Q: The target is a Cytophaga 3-hydroxymyristoyl/3-hydroxydecanoyl-(acyl carrier protein) dehydratase: MLVDNLYRVVSNQKDAAVIRVHLEVNASHEIFKGHFPEVPVLPGVCMVQCIKELIEESLLVKTQIDKGDMIKFLSMLNPVESNSIQAEISIKEKTETRIVFQATLKNEDRFLLKYSGSLVVLN

The starting design is an 84-residue minibinder: EIIEKILKKFTEKEKRRAKKPLERLKNIVEILRKNGIPENLYPFQLYDYYPALKKDKALYKKFLKVAKILSKEFGFNVEFEIEQ

Modelled complex:
């Protein structure tokens, strides 16, 4: 689990179907020793996993990423230069078995990732 | 096994040019697995190599091609933007 490990939650707000989280990246995390020794880069997989975990914590469910997701990797983050991430997650549909969402991750005014997808709810 | 799927997308000539980046990928995958990240997301790692490969644009273009092919096989539609 990356939340409270790679990421620290600074603030977390939920207003109706929108989840807004301010995160700080732990630039001292072991993953940056190998990714990359010359220049730290927040892994794109960690951005995707973060959105999944934020939804799970907010809705108190366990999930699995579903097929057919659309993911746009827009820019990279060096967490030594700036460690701030604003996550905004809009829940478009929530049933007993499925969550449909749209999410963005930003560092200040720069988009890092846009993710439109769905999660299968697990028991 | 995901490493083998990735390596199979490179020719032997390309593997020689990318020897060090591909060896580093093995270590990165181990850390991702330790942190519980599912293997169907691992092709996205190839996008992250831009700072290390920006002086070899042809090789980086191959990394993105492999990332897109494998991501599609795992059910993801991905777009990669390269910052100048």
């Amino acid at each position: 689990m990356l939340v409270d490990n790679l990421y620290r939650v600074v603030s977390n707000q939920k207003d109706a179907a929108v989840i807004r989280v301010h995160l700080e990246v732990n630039a001292s995390h072991e993953i940056f020793k190998g990714h990359f020794p010359e220049v730290p880069v927040l892994p794109g997989v960690c951005m995707v996993q973060c959105i999944k975990e934020l939804i799970e914590e907010s809705l108190l469910v366990k999930t699995q990423i579903d097929k057919g997701d659309m993911i746009k990797f827009l820019s990279m983050l060096n967490p030594v230069e700036s460690n701030s991430i604003q996550a905004e997650i809009s829940i478009k549909e929530k049933t007993e078995t499925r969550i449909v969402f749209q999410a963005t991750l930003k560092n200040e005014d720069r988009f890092l990732l846009k993710y439109s997808g769905s999660l299968v709810v697990l028991n | 096994e995901i490493i083998e799927k990735i390596l199979k997308k490179f020719t032997e000539k390309e593997k020689r040019r990318a020897k060090k980046p591909l060896e580093r990928l093995k270590n990165i995958v181990e850390i991702l697995r330790k942190n519980g990240i599912p293997e169907n997301l691992y092709p996205f790692q190839l996008y992250d190599y831009y700072p290390a490969l920006k002086k070899d644009k042809a090789l980086y273009k191959k990394f993105l091609k492999v990332a897109k092919i494998l991501s599609k096989e795992f059910g993801f539609n991905v777009e990669f933007e390269i910052e100048q």

Where do they meet?

A: The binder's second and third helices cover target residues including His35, Phe36, Val45 and Val48, while its strand pairs with the target backbone from Asp69 to Phe73. All structures and binding effects here are computed, not measured.

Q: What do the binder substitutions isoleucine 31 to phenylalanine and phenylalanine 44 to tyrosine do together?

A: Computed binding goes down, so both are dropped. In the second helix, Phe31 trades target Glu30 for Leu2 and His29. In the third, Tyr44 brings a hydroxyl to the same hydrophobic patch. Hydrogen bonds to target His35 also disappear, and either substitution could be responsible.

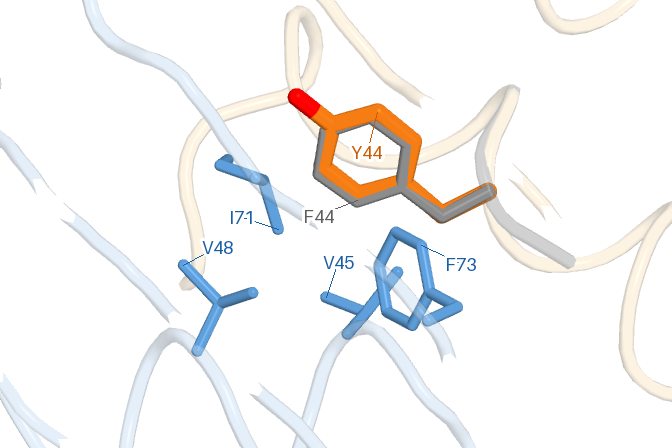
Phenylalanine 44 (gray) to tyrosine (orange), with target Val45, Val48, Ile71 and Phe73 (blue). These views use one predicted model apiece and draw its polar contacts as dashes; the text counts only contacts that most of the models share.

Q: And asparagine 35 to glutamate?

A: Predicted affinity is higher, and this mutant becomes the current lead. This second-helix position keeps its contacts with target Leu2 and Asn5 and adds hydrogen bonds to the Met1 backbone, plausibly securing the target's N-terminus.

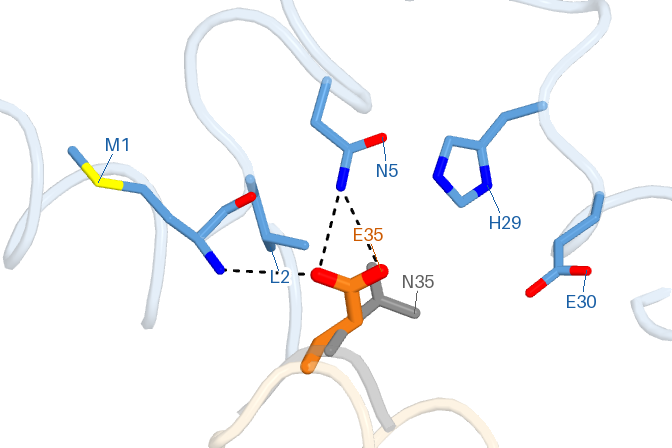
Asparagine 35 to glutamate, with target Met1, Leu2 and Asn5.

Q: What about phenylalanine 76 to glycine?

A: The modelled interaction gets much weaker, and Phe76 stays. Its ring reaches from a loop to target Ile65, Asp69 and Ile71, whereas glycine only grazes the surface. That probably uncovers a hydrophobic patch and loosens the loop.

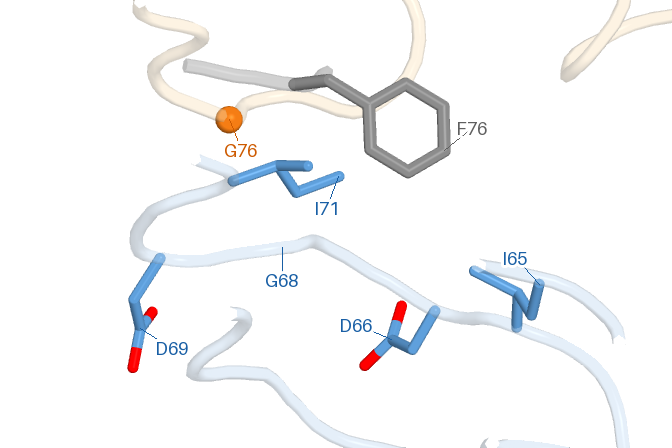
Phenylalanine 76 to glycine, with target Ile65, Asp69 and Ile71.

Q: Proline 51 to methionine?

A: Computed binding is about the same, and a tie leaves the current lead in place. In the third helix, proline touches target Val39 and Met76, while the longer methionine keeps only Val39.

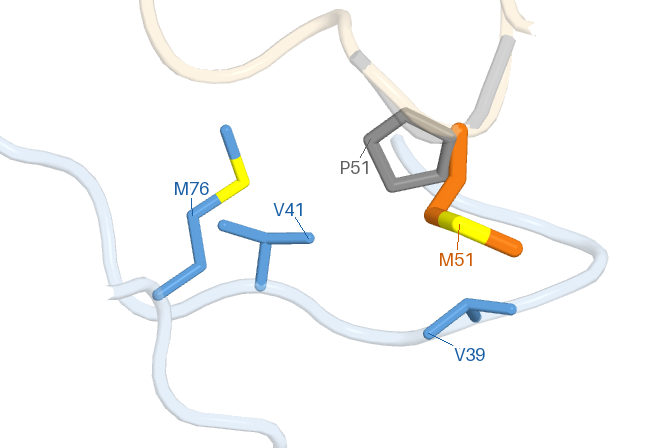
Proline 51 to methionine, with target Val39 and Met76.

Q: How does tyrosine 42 to valine fare?

A: The predicted effect is neutral. Either side chain on the third helix merely brushes target Val45, so the ring seems to contribute little.

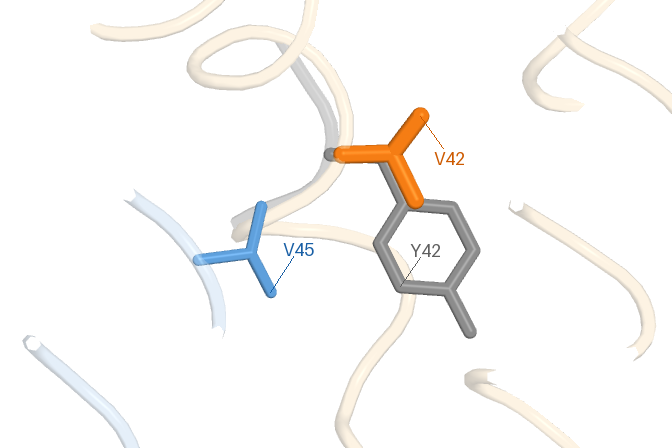
Tyrosine 42 to valine, with target Val45.

Q: What happens with glutamate 35 to tyrosine?

A: Predicted affinity holds steady, so Glu35 remains. Tyrosine's side chain hydrogen-bonds to target His29 and Glu30 instead of Met1 and Asn5. The backbone bond to Met1 and packing against Leu2 persist, suggesting that these matter more than a negative charge.

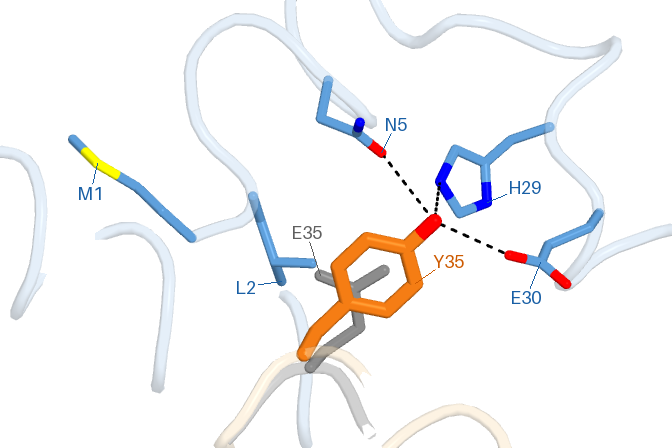
Glutamate 35 to tyrosine, with target Met1, Leu2, His29 and Glu30.

Q: And glutamate 79 to proline?

A: The modelled interface deteriorates, and the mutant is set aside. This strand position still touches target Lys72 but loses its backbone hydrogen bonds to Ile71 and Phe73. Proline lacks an amide hydrogen and constrains the backbone, which likely disrupts the pairing.

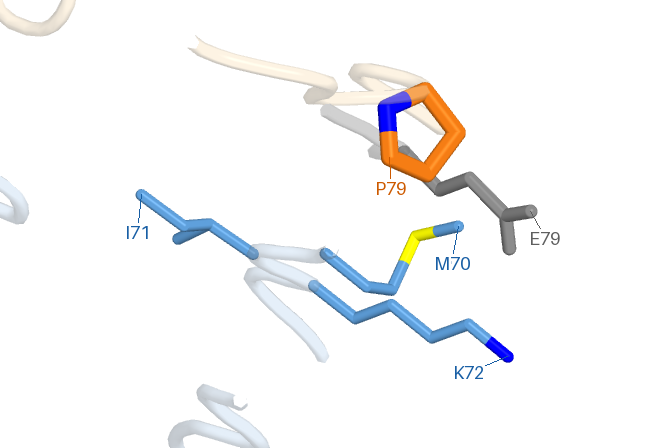
Glutamate 79 to proline, with target Ile71 and Lys72.

Q: Tyrosine 50 to tryptophan?

A: Computed binding hardly moves, so tyrosine stays. Both rings lie against target Met76 from the third helix, and the larger finds no new partner.

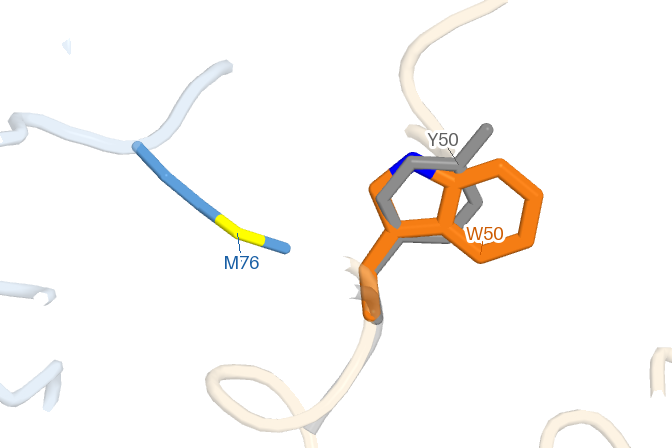
Tyrosine 50 to tryptophan, with target Met76.

Q: What does lysine 34 to glycine do?

A: The modelled interaction is essentially unchanged, and lysine is retained. This second-helix residue forms a salt bridge with target Glu30 in the starting design, but has no lasting contact in the current lead. Glycine makes none either.

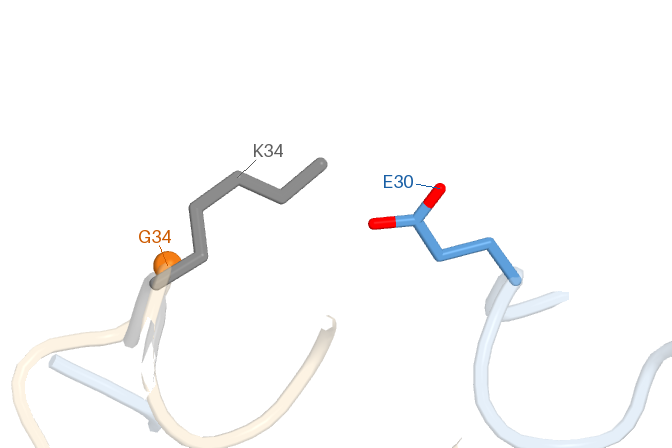
Lysine 34 to glycine, with target Glu30.

Q: How about proline 21 to alanine with aspartate 48 to asparagine?

A: Predicted affinity is similar, so neither is adopted. Position 21, in the second helix, stays off the target. In the third, Asn48 loses target His35 and Phe36, keeps Val41, Pro43 and the hydrogen bond to the Gly44 backbone, and adds a bond to the Leu42 backbone, perhaps compensating.

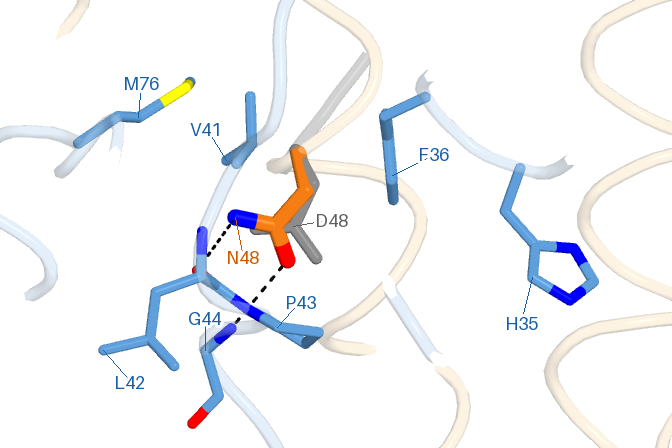
Aspartate 48 to asparagine, with target His35, Leu42, Pro43 and Gly44.

Q: And aspartate 48 to glutamate?

A: The predicted effect is negative, so Asp48 stays. Glutamate preserves the charge and the hydrogen bonds to target His35 and Gly44, but no longer nestles against His35. Its extra length may fit poorly here.

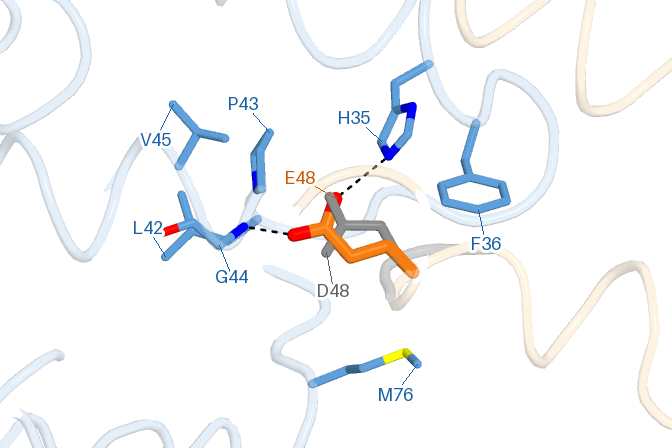
Aspartate 48 to glutamate, with target His35, Phe36 and Gly44.

Q: Arginine 24 to asparagine?

A: Computed binding stays level, and the current lead stands. This second-helix position exchanges contact with target Pro37 and a salt bridge to Glu38 for a hydrogen bond to the Gly34 backbone. The salt bridge appears replaceable.

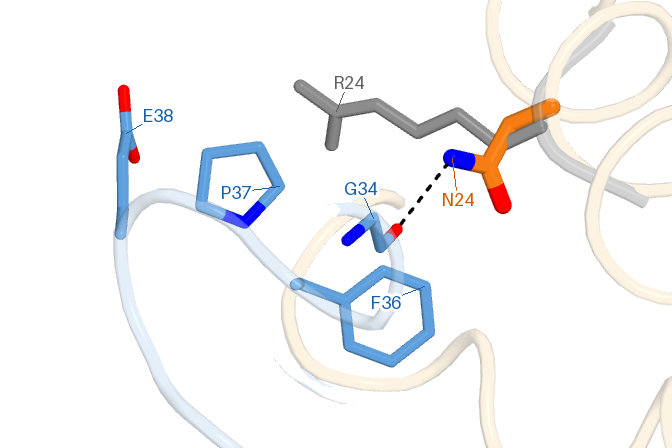
Arginine 24 to asparagine, with target Gly34, Pro37 and Glu38.

Q: What comes of leucine 41 to phenylalanine?

A: Predicted affinity is lower, so leucine is kept. From the third helix it meets target Val45, Val48 and Ile65. Phenylalanine also reaches Gln49, but binder Glu35 loses a hydrogen bond to target Met1. The ring may be too bulky to let the helices settle.

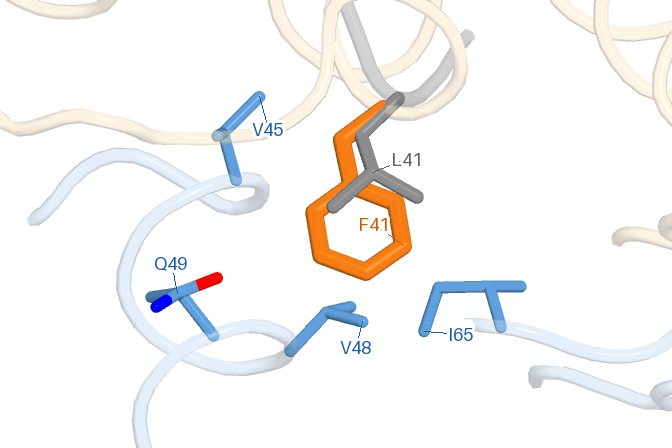
Leucine 41 to phenylalanine, with target Val45, Val48, Gln49 and Ile65.

Q: And valine 78 to tyrosine?

A: The modelled interaction gets weaker, and valine remains. Tyrosine on the strand presses against target Ile71, which valine only skims, but binder Phe44 loses target Val48, among other losses. Crowding is a possible cause.

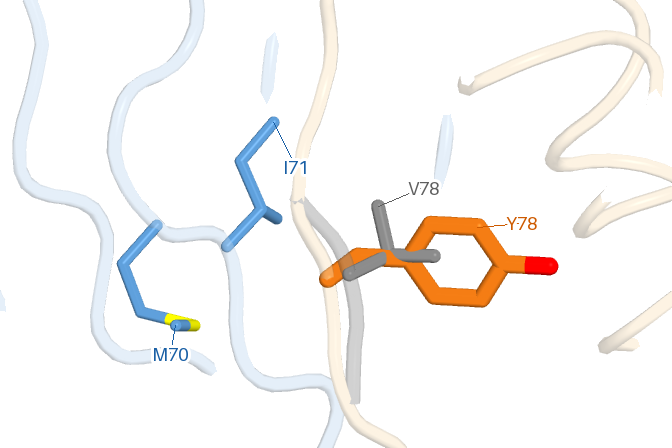
Valine 78 to tyrosine, with target Met70 and Ile71.

Q: What about isoleucine 28 to glutamine plus isoleucine 37 to valine?

A: Together their predicted effect is neutral, and neither carries forward. Gln28, in the second helix, adds hydrogen bonds to its existing target neighbours Ile31 and His35. In the loop, the shorter Val37 keeps target Leu2 and Gln49 but loses Val45. A gain and a loss might cancel.

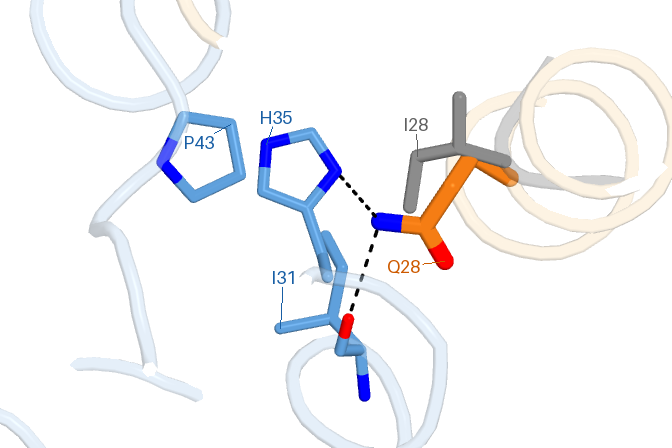
Isoleucine 28 to glutamine, with target Ile31 and His35.

Q: Glutamate 14 to aspartate with isoleucine 69 to glutamate?

A: Computed binding shows no clear change, so the current lead continues. These positions, in the second and fourth helices, have no persistent target contact before or after.

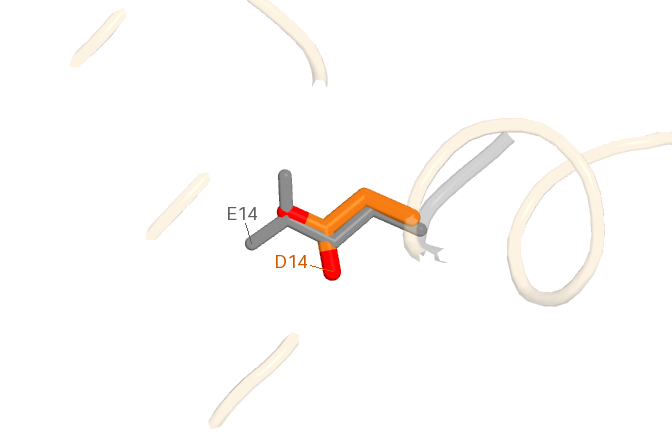
Glutamate 14 to aspartate, with no target residue near enough to draw.

Q: And glutamate 79 to leucine with phenylalanine 80 to tyrosine?

A: The modelled interface improves, making this mutant the current lead. Leu79 preserves the strand's backbone bonds and its contact with target Lys72, and adds packing against Met70. Tyr80 rests on target Phe73 as phenylalanine does. The added hydrophobic contact may help, but neither substitution can be credited alone.

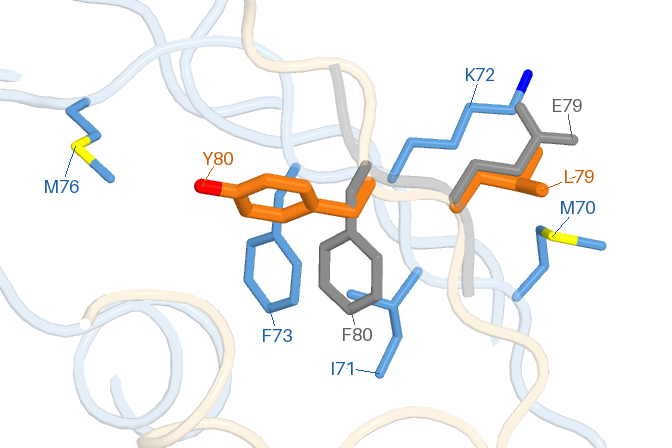
Glutamate 79 to leucine and phenylalanine 80 to tyrosine, with target Met70, Lys72 and Phe73.

Q: Which design comes out best overall?

A: The one carrying Glu35, Leu79 and Tyr80, with higher predicted affinity than the start and a confidently modelled interface: EIIEKILKKFTEKEKRRAKKPLERLKNIVEILRKEGIPENLYPFQLYDYYPALKKDKALYKKFLKVAKILSKEFGFNVLYEIEQ

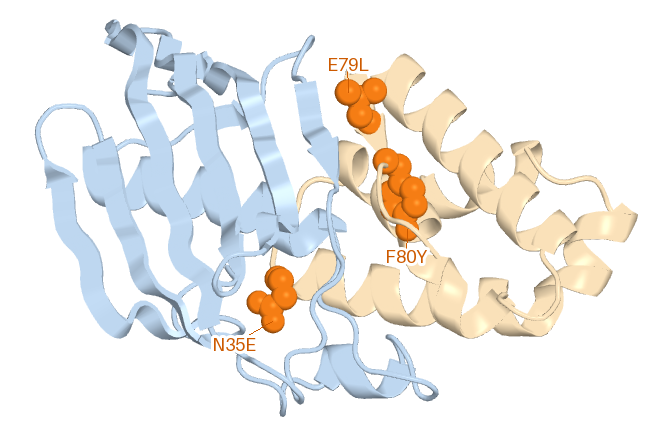
The final complex, with the target pale blue, the binder pale orange and the substituted side chains as orange spheres.

Q: What does this target want from a binder?

A: The predictions favor a hydrophobic centre, with binder Leu41, Phe44 and Phe76 covering target Val45, Val48, Ile65, Ile71 and Phe73. Beside it, they favor unbroken backbone pairing through binder positions 77, 79 and 81, with leucine at 79 and tyrosine at 80 taken together. Position 35 suits glutamate or tyrosine against the target's N-terminus, and position 48 appears to suit a short polar side chain that bonds to the target backbone.

They disfavor glycine at 76 most of all, and also proline at 79, glutamate at 48, bulky aromatics at 41 or 78, and phenylalanine at 31 combined with tyrosine at 44. Extra contact at one position does not ensure higher predicted affinity, so a new side chain should also preserve the fit around it.